Reading an antibody interface, mutation by mutation

The target is a carboxypeptidase regulatory-like domain-containing protein from Xanthomonadales: MLHRRRLATLLLCSVLGAGSAHAQSSTLIGTTSDASTHEPLAGVRMTARGANGGTPTTVATDSSGNYRLTDLAPGTYTLQWDKPGYFTFVRADVQVRPNRTLRVNTELLPMAQSD

The starting binder is an antibody Fv: VH: QVQLVQSGAEVKKPGSSVKVSCKASGGKYGNLAIGWVRQAPGQGLEWVGSVIPVLGTTNYARKFQGRVTITADKSSNIAYMELTSLRFEDTAVYYCARALLKITDFDPDKYYAVMDVWGQGTTVTVSS VL: QSALTQPPSASGSPGQSVTISCTGTYNDVEFADTVSWYQQHAGKVPKLMIFEVNKRASGVPDRFSGSKSGNTASLTVSGLQAEDEADYYCSSEDPNTGTTVFGGGTKLTVL

The two are predicted to dock like this:
Amino acid sequence: MLHRRRLATLLLCSVLGAGSAHAQSSTLIGTTSDASTHEPLAGVRMTARGANGGTPTTVATDSSGNYRLTDLAPGTYTLQWDKPGYFTFVRADVQVRPNRTLRVNTELLPMAQSD
Amino acid sequence: QVQLVQSGAEVKKPGSSVKVSCKASGGKYGNLAIGWVRQAPGQGLEWVGSVIPVLGTTNYARKFQGRVTITADKSSNIAYMELTSLRFEDTAVYYCARALLKITDFDPDKYYAVMDVWGQGTTVTVSS
Amino acid sequence: QSALTQPPSASGSPGQSVTISCTGTYNDVEFADTVSWYQQHAGKVPKLMIFEVNKRASGVPDRFSGSKSGNTASLTVSGLQAEDEADYYCSSEDPNTGTTVFGGGTKLTVL
Repeated sequence: MLHRRRLATLLLCSVLGAGSAHAQSSTLIGTTSDASTHEPLAGVRMTARGANGGTPTTVATDSSGNYRLTDLAPGTYTLQWDKPGYFTFVRADVQVRPNRTLRVNTELLPMAQSD
Repeated sequence: QVQLVQSGAEVKKPGSSVKVSCKASGGKYGNLAIGWVRQAPGQGLEWVGSVIPVLGTTNYARKFQGRVTITADKSSNIAYMELTSLRFEDTAVYYCARALLKITDFDPDKYYAVMDVWGQGTTVTVSS
Repeated sequence: QSALTQPPSASGSPGQSVTISCTGTYNDVEFADTVSWYQQHAGKVPKLMIFEVNKRASGVPDRFSGSKSGNTASLTVSGLQAEDEADYYCSSEDPNTGTTVFGGGTKLTVL
């Protein structure tokens, strides 16, 4: 699937000969669940902020509580998870290595009594 | 189950300093965020300040500006509150409490905190 | 000296409802969407009961409820029981400054 698109999008890193950011791209994946019920949470906004600045990147969890962020430049990140009805979770000093997939699973504390 | 355990009672002279510790244990922490609240004998609750290391913020009540320093050691899960130039009216029980954060959707740099788990309190007595 | 005003005392008989008010006293104190309520029994540590005006903390009975109108928040304890005798504190959190203020407290007596 993405194999065809790598020559047009991700393989900009290889076919254009430029050392673009895509030549050193990394992936961040994980699940987010309710800390009290342990059920997966859809629609959780995960924001990645690089230590070197630039525009933060945001993705959302799917119906199974999974998120996937591709084309991430290597570096140190602060990750933030937000969802209405839940307290915010933040994880600093997350090291994203070149050309690797990092898994970060999280649990969010519900704000309202739901049990 | 998260628990907060504070250092023991202190008796101090006016003009001296006190440093109270608050160790978080049990459960999983991504972050150590701690609020400090005091209660003088027969009086109500008074917020002193907070530390949120993952956000790089420390906040103090205006009354304590210049006399209080709140710090956290993320690696040991210990927070500290130091109060200097002690006065007789600083006699109180000093509580630490875990701060749970919420970011408002209108401004992602704005946070507020709710204190859900409290330490046992540390009695500080200032007497000559 | 609190920026939040509570009555110093309140009372009710078992089974009745009691409402404790919490009013902002200065125009520059933002007070509406970040109100919390804490219960403190004599000699015990405070316990979070209500946050964000009307949300109950885990394990808090549904006879405790919160509301607001204008610059006044209210804690209502319905079906009053003897164990509800305690001090009750409101608090307001200012997201712009990251600061918290408590009300002066209300001693609730069950008659």

Residues are numbered sequentially along each chain, not by an antibody scheme. Every structure and outcome here is a computed prediction, without experimental confirmation.

The site centers on the target's Lys83 to Ala92, together with Leu109, Met111 and Gln113. The binder's CDR-H3 loop lies against the target's Phe87 and Thr88, while the light chain meets the target's Met111. Each trial is compared with the parent sequence, the best design so far, and its mutations are kept only if it improves on that design.

Do heavy-chain G30E and V114T strengthen predicted binding? No, it gets weaker. In the parent, heavy-chain Gly30 in CDR-H1 grazes the target's Phe89, and Val114 in CDR-H3 packs against the target's Phe87. The variant cannot be placed reliably, so its contacts are unknown. Both mutations bring polar groups near aromatic rings, which may be costly.

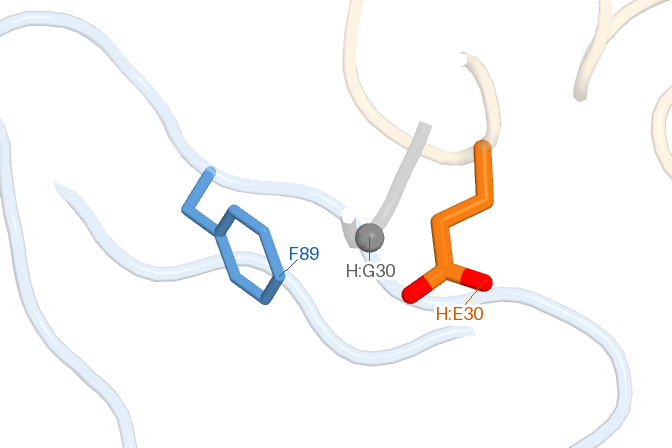
Heavy-chain G30E is overlaid on the parent pose near target Phe89, with the old side chain gray, the new one orange and the target blue. Only one of the repeated predictions is pictured each time, with dashes for its possible hydrogen bonds; the discussion ignores those that don't recur across predictions.

Is the variant with heavy-chain L100F and light-chain E52R an improvement? No, it is a predicted step backward, with no dependable pose. The parent's Leu100 in CDR-H3 rests on the target's Phe87 and Leu109, and its Glu52 in CDR-L2 on the target's Met111. Either a bulkier ring or the reversed charge could be responsible.

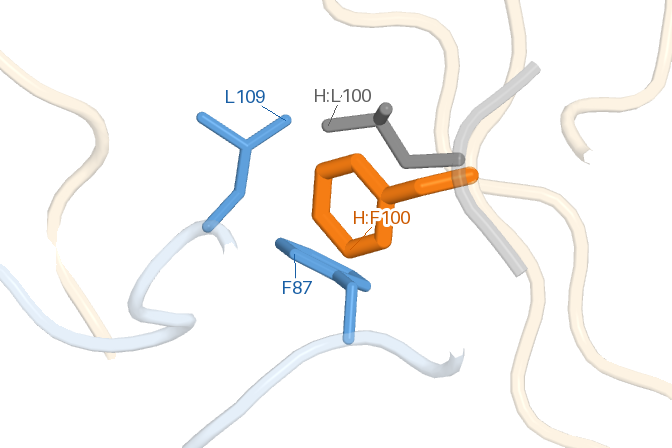
Heavy-chain L100F is overlaid on the parent pose near target Phe87 and Leu109.

Would you call heavy-chain K102H and D105S favorable? They are predicted to be unfavorable, and the pose becomes uncertain. In the parent's CDR-H3, Lys102 hydrogen-bonds to the backbone of the target's Lys83 and Tyr86 and lies along its Met111, while Asp105 forms a salt bridge with the target's Arg45. Histidine probably lacks lysine's reach, and serine has no charge to pair with arginine.

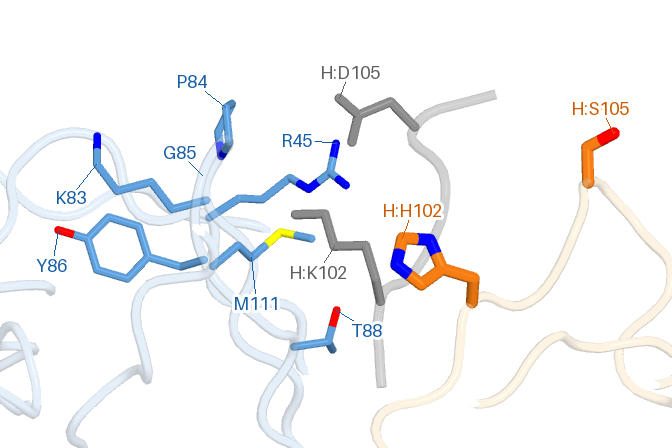
Heavy-chain K102H and D105S are overlaid on the parent pose among target Arg45, Lys83, Tyr86 and Met111.

Do heavy-chain Y111E and light-chain R56I make a stronger binder or a weaker one? A weaker one is predicted, without a reliable pose. The parent's Tyr111 in CDR-H3 has no lasting target contact, and its Arg56 in CDR-L2 makes a backbone-to-backbone hydrogen bond with the target's Gln113. Isoleucine could in principle make that bond too, so the contacts leave the loss unexplained.

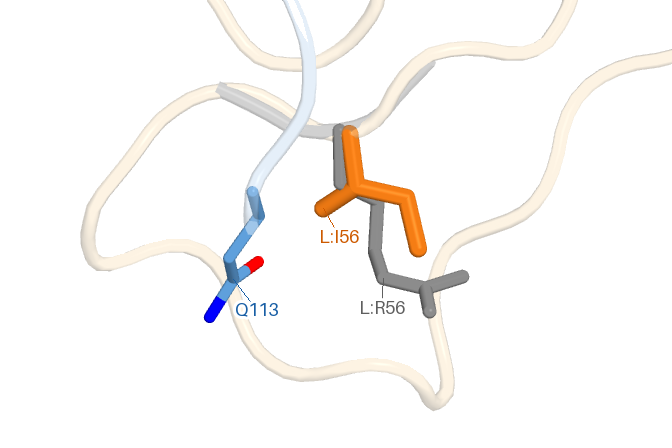
Light-chain R56I is overlaid on the parent pose near target Gln113.

Do heavy-chain K28P and L101I strengthen binding? Yes, predicted binding strengthens, and both enter the parent sequence. Position 28 in CDR-H1 makes no stable contact before or after. In CDR-H3, Ile101 keeps leucine's backbone hydrogen bond with the target's Thr88, while heavy-chain Val54 stops packing on the target's Ala92. Proline and a beta-branched side chain both restrict backbone motion, so steadier loops are one possible explanation.

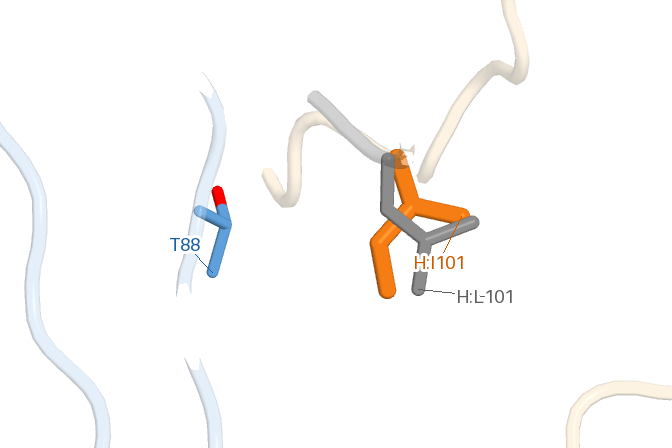
Heavy-chain L101I is shown beside target Thr88.

Is the variant with heavy-chain Y29W and L100W an improvement? No, it is a large predicted step backward, and no trustworthy pose emerges. The parent's Tyr29 in CDR-H1 brushes the target's Leu109, which its Leu100 also contacts, along with Phe87. Two tryptophans may be too much bulk for this patch.

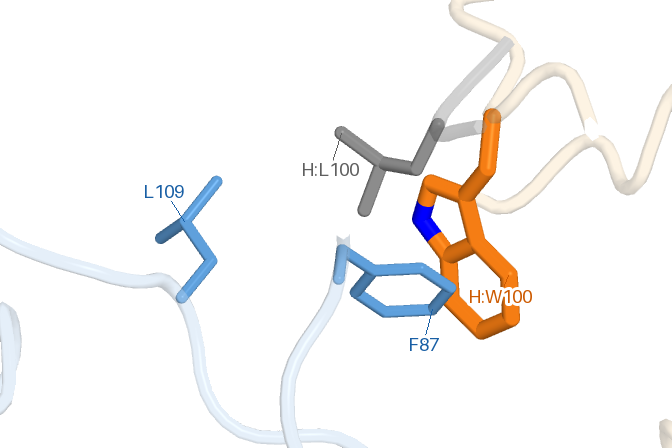
Heavy-chain L100W is overlaid on the parent pose near target Phe87 and Leu109.

How about heavy-chain T104S with light-chain T34Y: is that a favorable change? Yes, the prediction favors it, and both are kept. Neither position, in CDR-H3 and CDR-L1 respectively, holds a target contact before or after. The pose shifts, and heavy-chain Phe106 loses its packing on the target's Arg45 and its backbone hydrogen bond to the target's Arg49. These changes do not account for the gain.

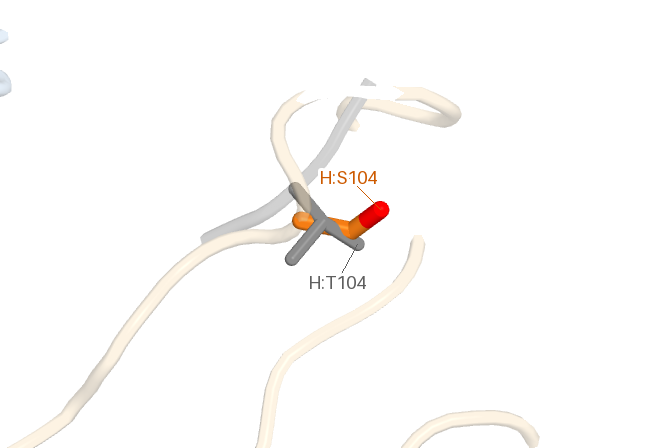
Heavy-chain T104S is shown with no target residue close enough to draw.

Which describes light-chain E52L, stronger or weaker? Much weaker, by prediction. The parent's Glu52 now only skims the target's Met111, whereas leucine packs against it and the pose shifts. An added hydrophobic contact is therefore no guarantee. Since arginine here was also part of a losing pair, the glutamate may help maintain the binding arrangement.

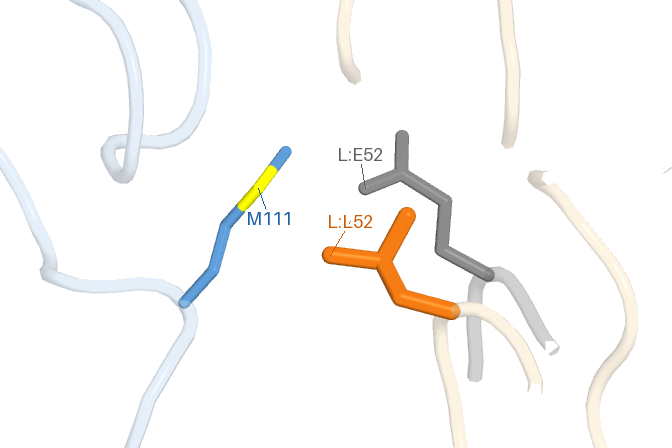
Light-chain E52L is shown beside target Met111.

Do heavy-chain L100Y and light-chain K55F strengthen predicted binding? No, it gets much weaker, with no settled pose. The parent's Lys55 in CDR-L2 lightly touches the target's Met111, and its Leu100 still sits on the target's Phe87 and Leu109. Every aromatic tried at heavy-chain 100 has now lost, suggesting limited room, although each came with a second mutation.

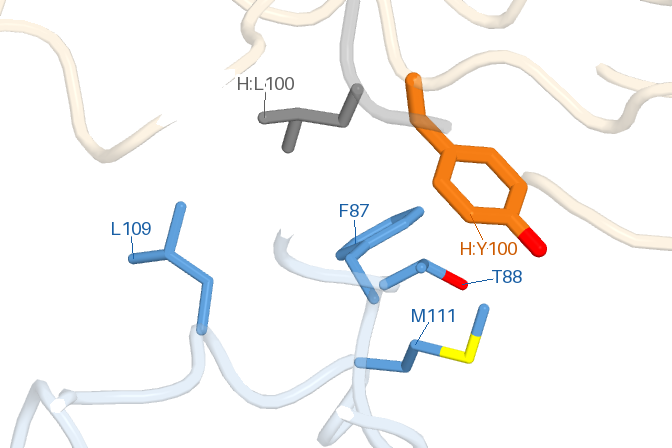
Heavy-chain L100Y is overlaid on the parent pose near target Phe87, Thr88, Leu109 and Met111.

Is the variant with heavy-chain G30A and light-chain S58N an improvement? Yes, a predicted improvement, and both carry forward. The pose shifts, and heavy-chain Ala30 grazes the target's Leu109 as well as the Phe89 that glycine reached. Light-chain 58 in CDR-L2 has no persistent contact either way. A methyl group may suit this nonpolar spot better than the glutamate tried earlier, but neither was tested alone.

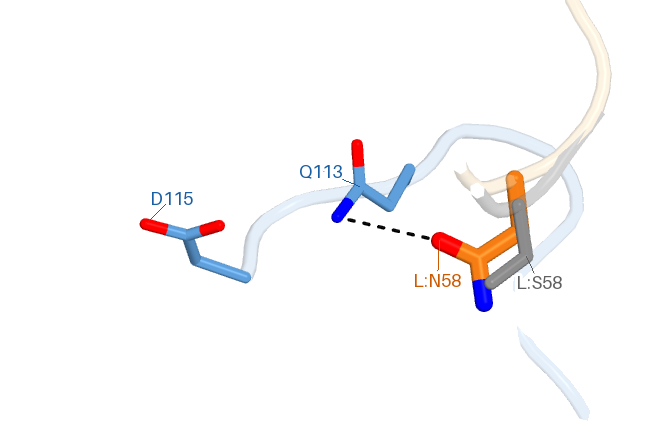
Light-chain S58N is shown near target Gln113 and Asp115.

Would heavy-chain A113L and light-chain E30G be favorable? Yes, they are predicted to help, and both stay. Neither position, in CDR-H3 and CDR-L1 respectively, engages the target before or after, so the effect is probably indirect. In heavy-chain CDR-H1, Pro28 gains packing on the target's Phe89 as Asn31 loses it, and Tyr29 gains hydrogen bonds to the backbone of the target's Glu107 and Leu109.

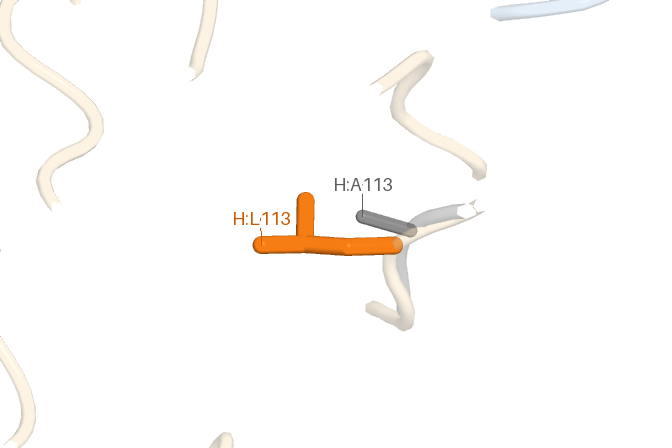
Heavy-chain A113L is shown with no target residue close enough to draw.

Is the heavy-chain L55F variant a stronger binder or a weaker one? It is predicted to be stronger and becomes the parent sequence. Leucine and phenylalanine at this CDR-H2 position both pack on the target's Val90, and heavy-chain Asp105 gains contact with the target's Pro84. This mutation earns the credit alone, perhaps because the broader ring covers the valine better.

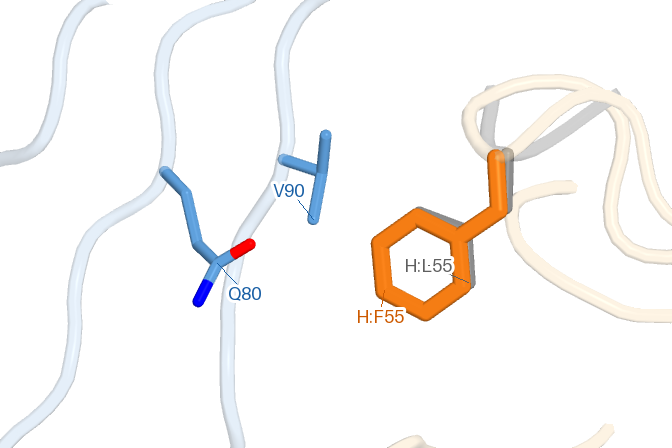
Heavy-chain L55F is shown beside target Gln80 and Val90.

Do heavy-chain Y112Q and light-chain R56K strengthen predicted binding? No, it weakens sharply. The parent's Tyr112 in CDR-H3 brushes the target's Met111, its Arg56 brushes the target's Ala112 and Gln113, and neither replacement keeps a steady contact. Heavy-chain Lys102 also loses its hydrogen bonds to the target's Lys83 and Tyr86, and Asp105 leaves the target's Pro84. One or both of these peripheral residues may help position CDR-H3.

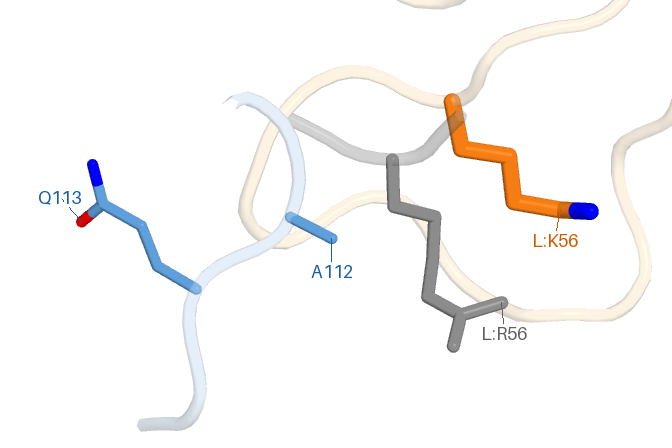
Light-chain R56K is shown near target Ala112 and Gln113.

Is the variant with light-chain N58S and E93Y an improvement? No, it is a large predicted setback, lacking a reliable pose. N58S undoes an earlier mutation, and E93Y puts a ring in place of a charge in CDR-L3. Neither parent residue holds a target contact, so the contacts offer no explanation.

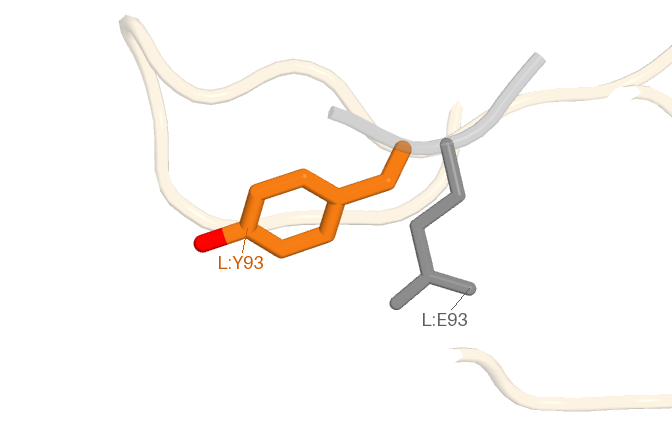
Light-chain E93Y is shown with no target residue close enough to draw.

The best design is the one completed by heavy-chain L55F. It also carries heavy-chain K28P, G30A, L101I, T104S and A113L, and light-chain E30G, T34Y and S58N. Its modelled interface is confident, and it is predicted to bind far better than the start.

The final sequence is: VH: QVQLVQSGAEVKKPGSSVKVSCKASGGPYANLAIGWVRQAPGQGLEWVGSVIPVFGTTNYARKFQGRVTITADKSSNIAYMELTSLRFEDTAVYYCARALIKISDFDPDKYYLVMDVWGQGTTVTVSS VL: QSALTQPPSASGSPGQSVTISCTGTYNDVGFADYVSWYQQHAGKVPKLMIFEVNKRANGVPDRFSGSKSGNTASLTVSGLQAEDEADYYCSSEDPNTGTTVFGGGTKLTVL

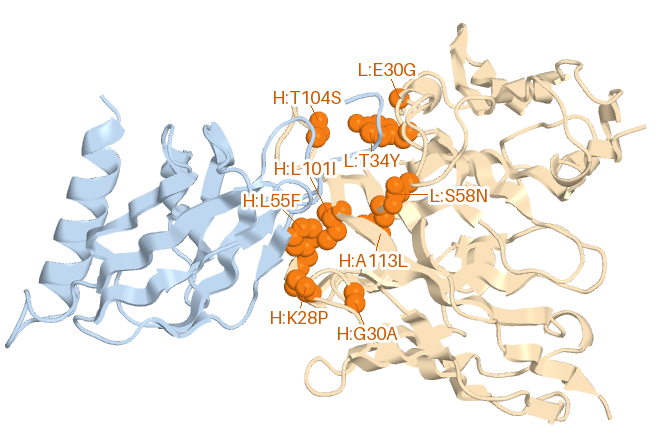
The final complex shows the target in pale blue, the binder in pale orange and the side chains that differ from the start as orange spheres.

For this target, the predictions favor nonpolar cover over Phe87, Phe89, Val90 and Leu109. Heavy-chain Leu100 and Val114 and light-chain Phe51 meet the target's Phe87. Heavy-chain Pro28, Tyr29 and Leu32 meet its Phe89, with Tyr29 and Leu100 also covering its Leu109. Heavy-chain Val54 and Phe55 meet its Val90, and an aromatic at 55 is the one gain traced to a single mutation.

Polar contacts complete the fit. Heavy-chain Ile101 and Ile103 use their backbones to bond with the target's Thr88. The long Lys102 and the hydroxyl-bearing Tyr29 of the heavy chain reach the target's backbone, and its framework Lys74 pairs with the target's Asp93.

The predictions favor keeping light-chain Glu52 rather than leucine, along with light-chain Lys55 and Arg56 and heavy-chain Tyr112, near the target's Met111 to Gln113. More tentatively, since these mutations came in pairs, they argue against aromatics at heavy-chain 100, polar replacements at heavy-chain 30 and 114, and a shorter side chain at heavy-chain 102.